A proline on a loop of this bacterial ferredoxin is the landmark of the site, offering a nonpolar ring beside a cysteine-bearing loop, with acidic side chains around the edges. The binder is a 64-residue miniprotein that meets this surface with two helices. All structures and effects here come from a structure prediction model, and real binding may differ.

Target sequence: MAYIITRLCIDCVDTACVSVCPVDCIYEYVGSNREHFPNQLYIHPDECIDCGACEPECPWQAIFEESAVPEIFKSDIALNYEIREHSGEFQVKKHEQKPKPTPEQVEANKRKWGYTG

Starting binder: SRRALKARLKAVRARKIAIVPSFMTELDEARERGDPKAKELISELMKIMMPLNAEHYRLIRLLQ

This is the structural model for those sequences.
Amino acid sequence: MAYIITRLCIDCVDTACVSVCPVDCIYEYVGSNREHFPNQLYIHPDECIDCGACEPECPWQAIFEESAVPEIFKSDIALNYEIREHSGEFQVKKHEQKPKPTPEQVEANKRKWGYTG
Amino acid sequence: SRRALKARLKAVRARKIAIVPSFMTELDEARERGDPKAKELISELMKIMMPLNAEHYRLIRLLQ
């Protein structure tokens, strides 16, 4: 079982999660199929040790333990697992310190995806 | 009871998260130098995490 980065990360990509990952298993997509792999981060499910440290670090609240992924985001589980079939198209993400979102921006992002949590 | 299981799940999850920072400073330094100690630190962390993960998964299954 692994942690899952959901579509709440799309075009936000804060990267605080990278700085706390002890095994560096958080990746960015660098291939050409952006329609299938949007601009978000991805956790490699075979490398993840299920420590959970990344979850509270995301200011966008985009990261969930696999069994806790909201129903409306269930397809994001499969999308994160696809990294196993496309390893040459992903690279480990480097942390970039970015301005943190306001609570209003976080809630607006949730509404963008229809998420009420 | 279901309430007790949820409380135990929350506690195990919190304990797992709390362990990681004690490793990160040395891990980050070792990786920066290319020091093989980084692999030893990850192995030690995994040994600690393994029984906690097993308990966490067991509690998830009991609550499903």

On binder helix 1, V20, M24, L27 and R31 gather around that proline, target P22, while K16 and I17 cover the target's D50 to A53 loop. Helix 2 sets L45, M46 and N53 against target I49, and Y57 against target M1 and D50. Each mutant is made from the best design so far, the template, and judged against it.

Once M46V/I60M is introduced, the predicted interaction weakens. Binder M46 rested against target I49, which the shorter valine hardly reaches, and position 60 moves from target M1 to E65. Either change could account for the loss.

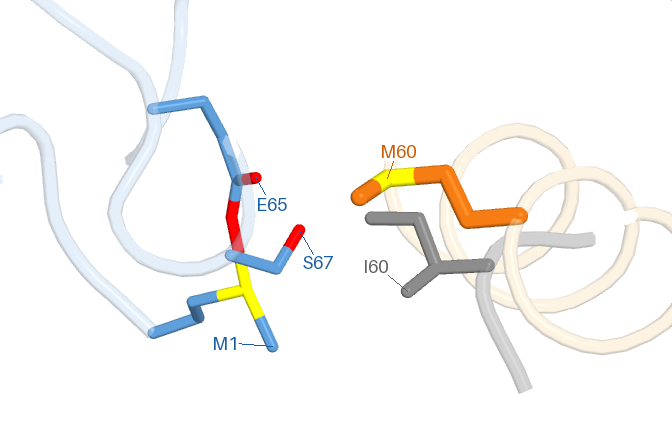
I60M near target M1, E65 and S67, with the old side chain gray, the new one orange and target residues blue. In every panel, a dashed line is a polar contact in that particular model; the description keeps to bonds found in a majority of the models.

Predicted affinity after R13K/M46T is improved. Binder K13 keeps the arginine's salt bridge to target E55 and also reaches E65, which gains a hydrogen bond from binder H56. T46 largely lets go of target I49, so the new polar contacts seem the likelier source of the gain, though neither substitution is tested alone. Both enter the template.

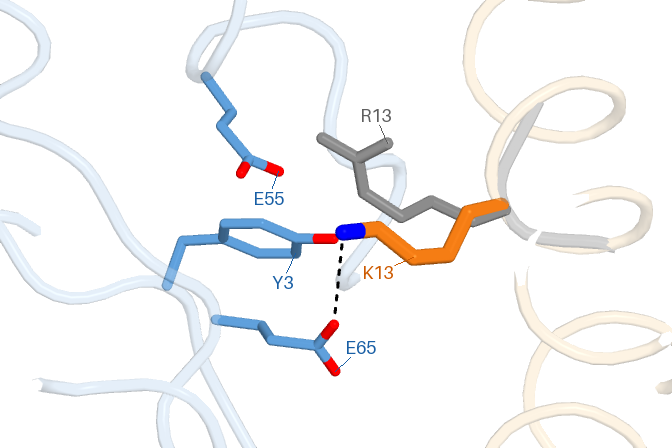
R13K with target Y3, E55 and E65.

The R31K/I60V mutant's modelled grip is tighter than before. Like the arginine, binder K31 hydrogen-bonds to the backbone of target P22 and pairs with D24. Binder I60, by now lying against target S67, becomes a valine that only grazes E65 and S67. These contacts do not explain the gain, but both substitutions are carried forward.

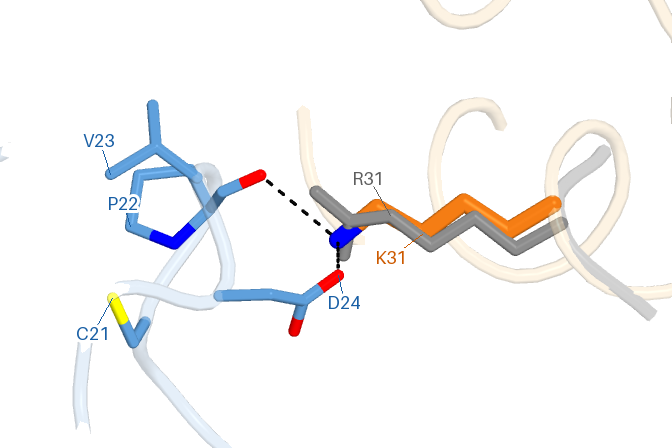
R31K beside target C21, P22, V23 and D24.

Swapped into the template, I17Y/M24I severely impairs predicted binding. The tyrosine gains a hydrogen bond to target E57 but leaves G52, and the isoleucine keeps target P22 while losing V20 and C21. Close nonpolar coverage of the centre may be worth more than a hydrogen bond at the rim.

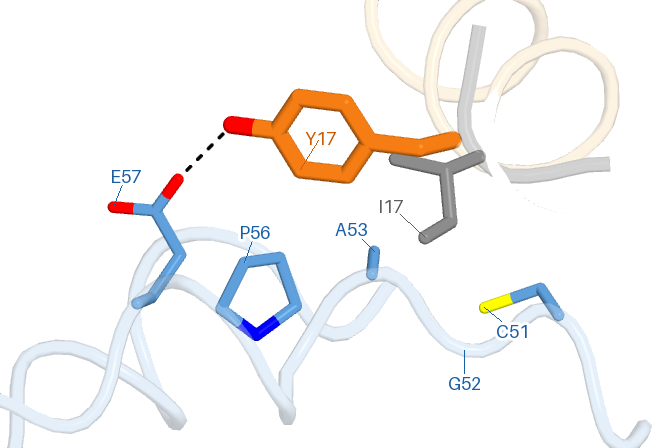
I17Y among target G52, A53, P56 and E57.

After K31L/L45M, the binder is expected to show a large loss in affinity. The model cannot place it reliably, so the new contacts are unknown. Leucine cannot supply the lysine's polar bonds to target P22 and D24, and methionine may fit less well where binder L45 lay against target P22 and I49.

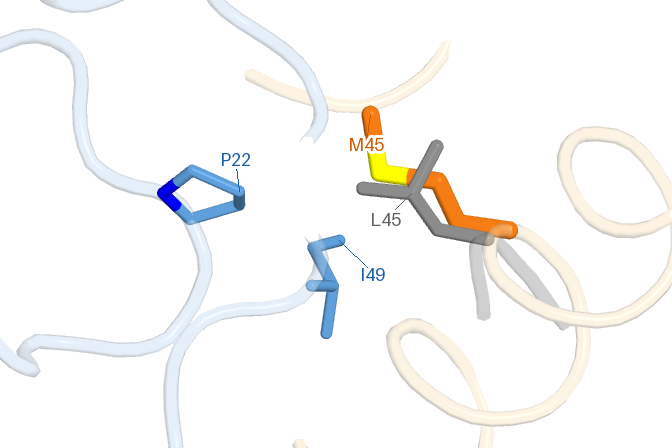
L45M overlaid on the template's pose, with target P22 and I49.

Per the model, K16R/I17V/K31E/I42V probably lowers affinity a great deal, and no dependable binding geometry emerges. The charge reversal is an obvious suspect, since it would put a carboxylate opposite target D24. The changes at binder 16 and 17 could also disturb the fit along target D50 to A53, whereas I42 had little contact to lose.

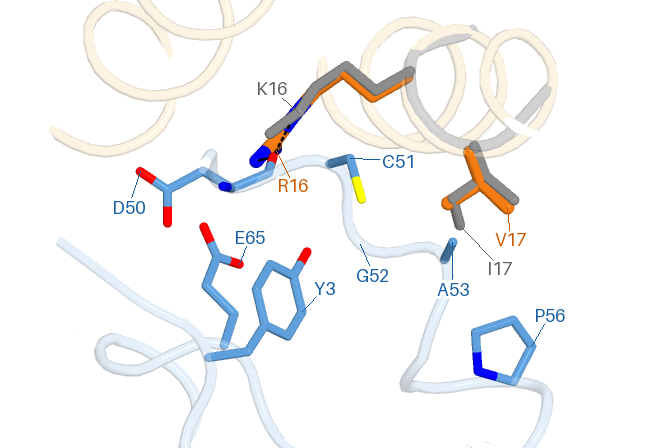
I17V and K16R with target D50, C51, G52, A53 and P56.

With K16R/L45E in place, the computed interaction weakens sharply, leaving the binder's position uncertain. Glutamate would bring a charge against nonpolar target P22 and I49, where shedding its water should be costly. Arginine might also fail to reproduce the lysine's hydrogen bond to the target D50 backbone.

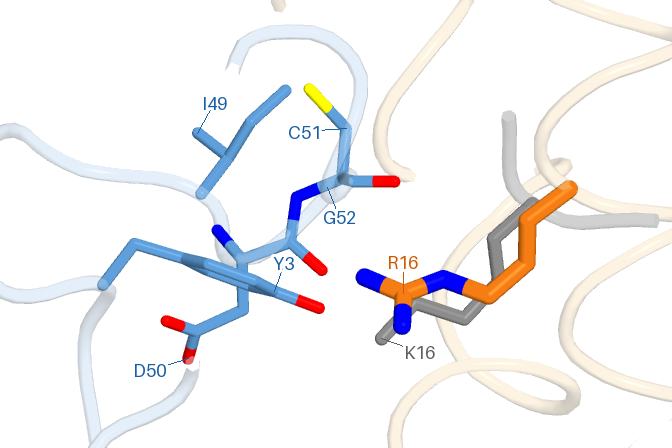
K16R superimposed on the template's pose, near target I49, D50, C51 and G52.

Expected affinity after K16E/V20L/L27I/Y57F is greatly reduced. Without a trustworthy complex, we can only reason from the old contacts. Binder E16 would face acidic target D50, F57 lacks the hydroxyl for bonding to that same residue, and L20 and I27 reshape the surface that fitted target P22.

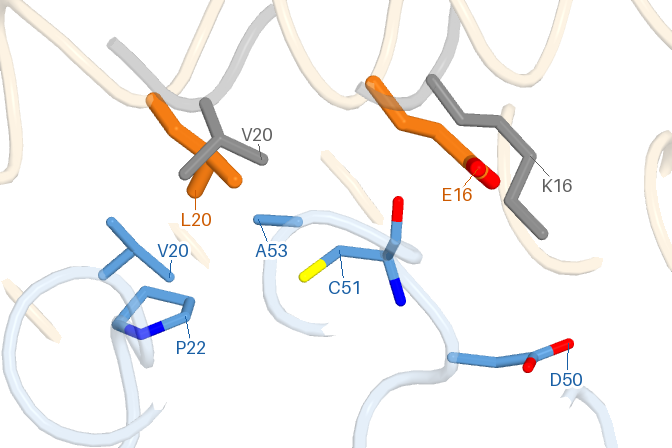
V20L and K16E with target V20, P22, D50, C51 and A53.

The I17K/V20T mutant's predicted hold is looser than the template's. Binder K17 makes a salt bridge to target E55 but gives up A53, while T20 keeps the valine's contacts with target P22, C51 and A53. The charge pair apparently does not repay the cost of bringing polar groups onto this nonpolar patch.

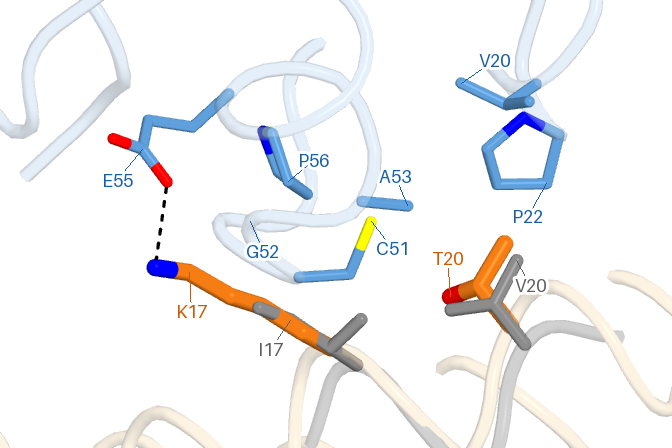
I17K and V20T against target P22, C51, A53, E55 and P56.

Built into the template, I42V/H56S impairs computed binding. Binder position 42 only brushes target P22 and V23 with either side chain. Serine, however, drops the histidine's hydrogen bond to target E65, and binder K16 loses its contact with target C51. Serine may simply be too short to reach the glutamate.

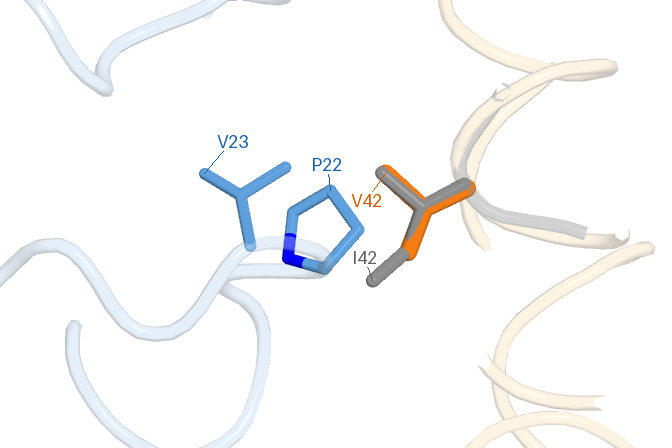
I42V beside target P22 and V23.

After P21A/E29A/P51V/H56N, the binder is predicted to gain affinity over the template. Binder N56 preserves the hydrogen bond to target E65, and binder positions 21, 29 and 51 make no lasting target contact before or after. Elsewhere, binder M49 picks up target I49 and binder M24 loses target C21. Replacing prolines within helices could steady or subtly reshape the scaffold, although no substitution can be credited individually. All four join the template.

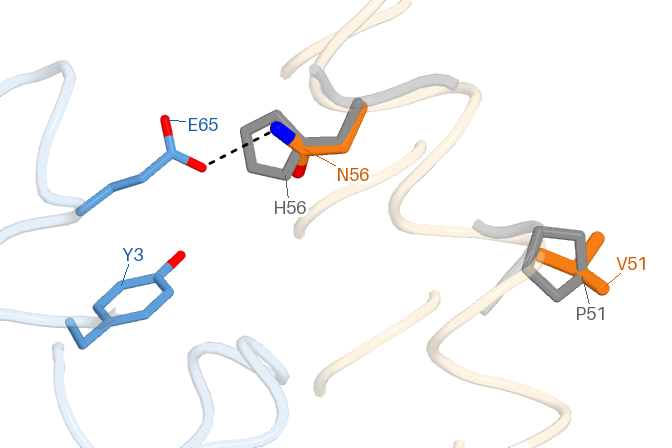
H56N and P51V, with target Y3 and E65.

According to the model, L27N/N53D probably lowers affinity substantially, and the binder finds no convincing placement. Asparagine removes a nonpolar partner of target P22. Aspartate cannot donate a side-chain hydrogen bond to the backbone of target I49, as binder N53 presumably does.

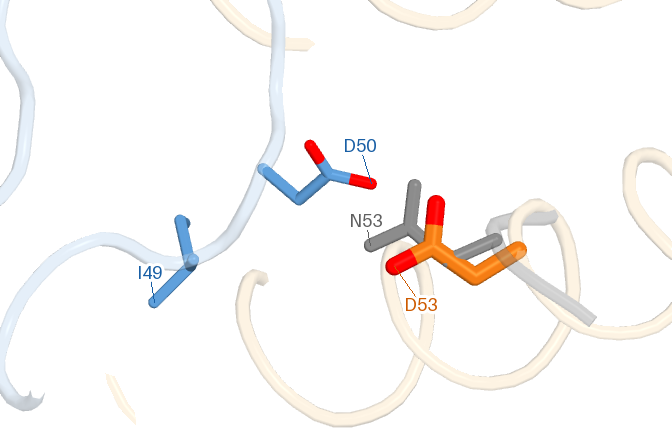
N53D with target I49 and D50.

Once K13Y/V20I is introduced, the modelled interaction weakens greatly, and the docking becomes unreliable. Tyrosine cannot keep the salt bridge from binder position 13 to target E65. Isoleucine adds only a methylene, but that might crowd the spot where valine meets target P22, C51 and A53.

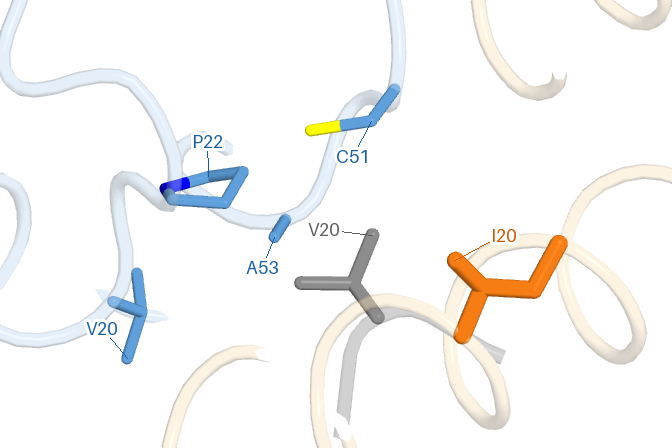
V20I laid onto the template's pose, with target V20, P22, C51 and A53.

Computed affinity after T46V/N53D is much reduced. Here the contacts can be read: binder position 46 still only skims target I49, while D53 loses the backbone hydrogen bond and sits close to the like charge of target D50. Binder Y57 lets go of target M1 and D50, and binder N56 of target E65. New salt bridges from binder K13 to target E55 and binder K16 to target D50 do not compensate. Repulsion plausibly unsettles this end of helix 2, which would also fit the earlier N53D mutant.

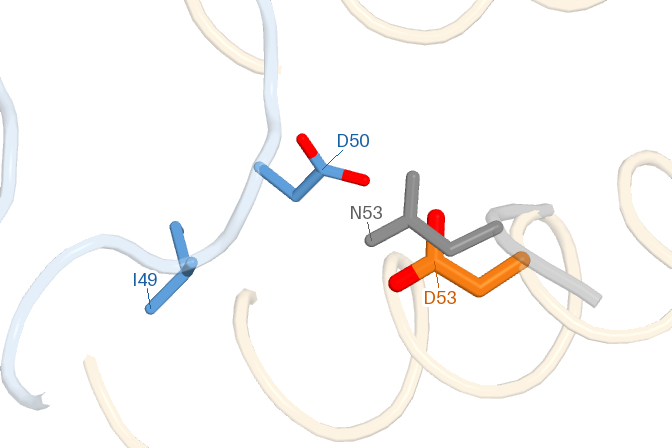
N53D next to target I49 and D50.

The I17L/M24I/L27I/N56T mutant's expected grip is far looser than before. Binder L17 loses target P56, I24 loses target V20, I27 scarcely meets target P22, and T56 no longer bonds to target E65. Binder T46 does settle against target I49, but these mild-looking substitutions seem to add up to a poorer fit.

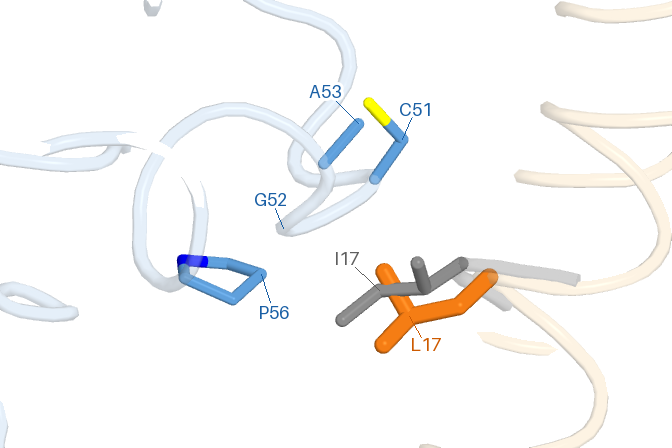
I17L with target C51, G52, A53 and P56.

Placed in the template, I17Y/M24I/K31V/L45Y strongly impairs modelled binding, with no well-defined complex. It repeats the I17Y/M24I pair that already fared badly, removes the charge facing target D24, and puts a bulky ring where leucine fitted against target P22 and I49.

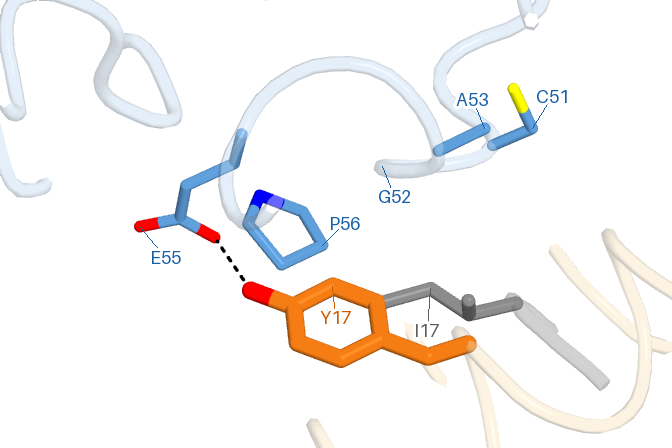
I17Y near target G52, A53, E55 and P56.

After K13D/K31H/M49L/Y57H, the binder is predicted to lose a great deal of affinity, and its orientation is unresolved. Binder D13 would face target E65 with a like charge, and a mostly neutral H31 is a poor salt-bridge partner for target D24. The other substitutions may alter packing on target I49, C51, M1 and D50.

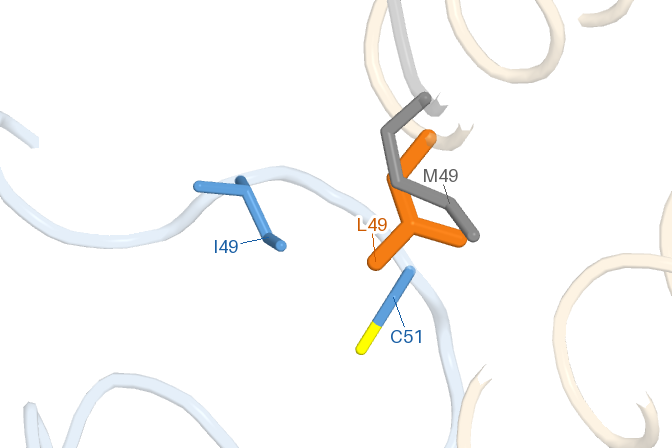
M49L overlaid on the template's pose, beside target I49 and C51.

The model indicates that I17A/V20G probably lowers affinity steeply, and it gives no credible bound arrangement. Both substitutions strip away carbon that covered target P22, C51, G52, A53 and P56, and glycine may also destabilize helix 1.

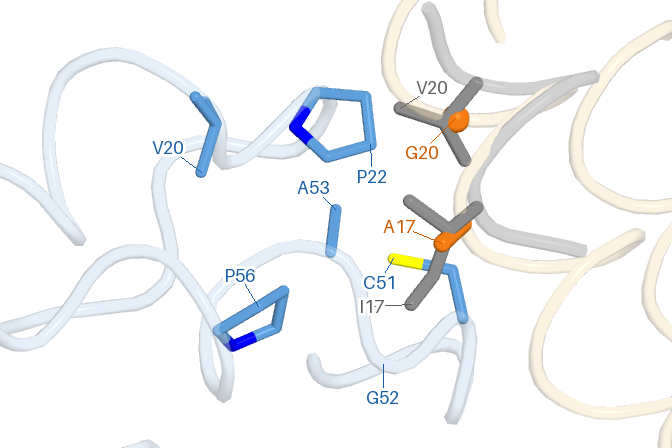
I17A and V20G with target P22, C51, G52, A53 and P56.

The best design overall is therefore R13K/P21A/E29A/R31K/M46T/P51V/H56N/I60V. Its interface is confidently modelled, and it is predicted to bind far better than the starting binder.

Final binder: SRRALKARLKAVKARKIAIVASFMTELDAAKERGDPKAKELISELTKIMMVLNAENYRLVRLLQ

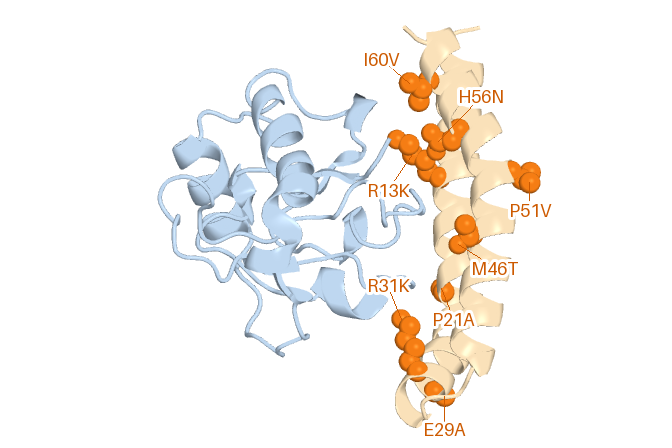
The whole final complex, with the target pale blue, the binder pale orange and side chains that differ from the start shown as orange spheres.

What the predictions favor against this ferredoxin is a closely fitted nonpolar centre. Binder I17 covers target G52, A53 and P56, binder V20, M24, L27 and L45 surround target P22, and binder M49 lies on target I49 and C51. Every mutant that changes the size, branching or polarity of these binder residues does worse, although always with more than one substitution involved.

Around that centre, the predictions favor positive charges and hydrogen-bond donors. Lysines at binder 13, 16 and 31 engage target E65, the D50 backbone and D24, respectively. Binder N53 bonds to the target I49 backbone, Y57 to target D50, and asparagine or histidine at 56 to target E65. Binder positions 46 and 60 accept smaller side chains, and replacing the helical prolines may help. The things to avoid are acidic residues facing the target's carboxylates, polar or bulky groups in the centre, and side chains too short to reach their partners on the rim.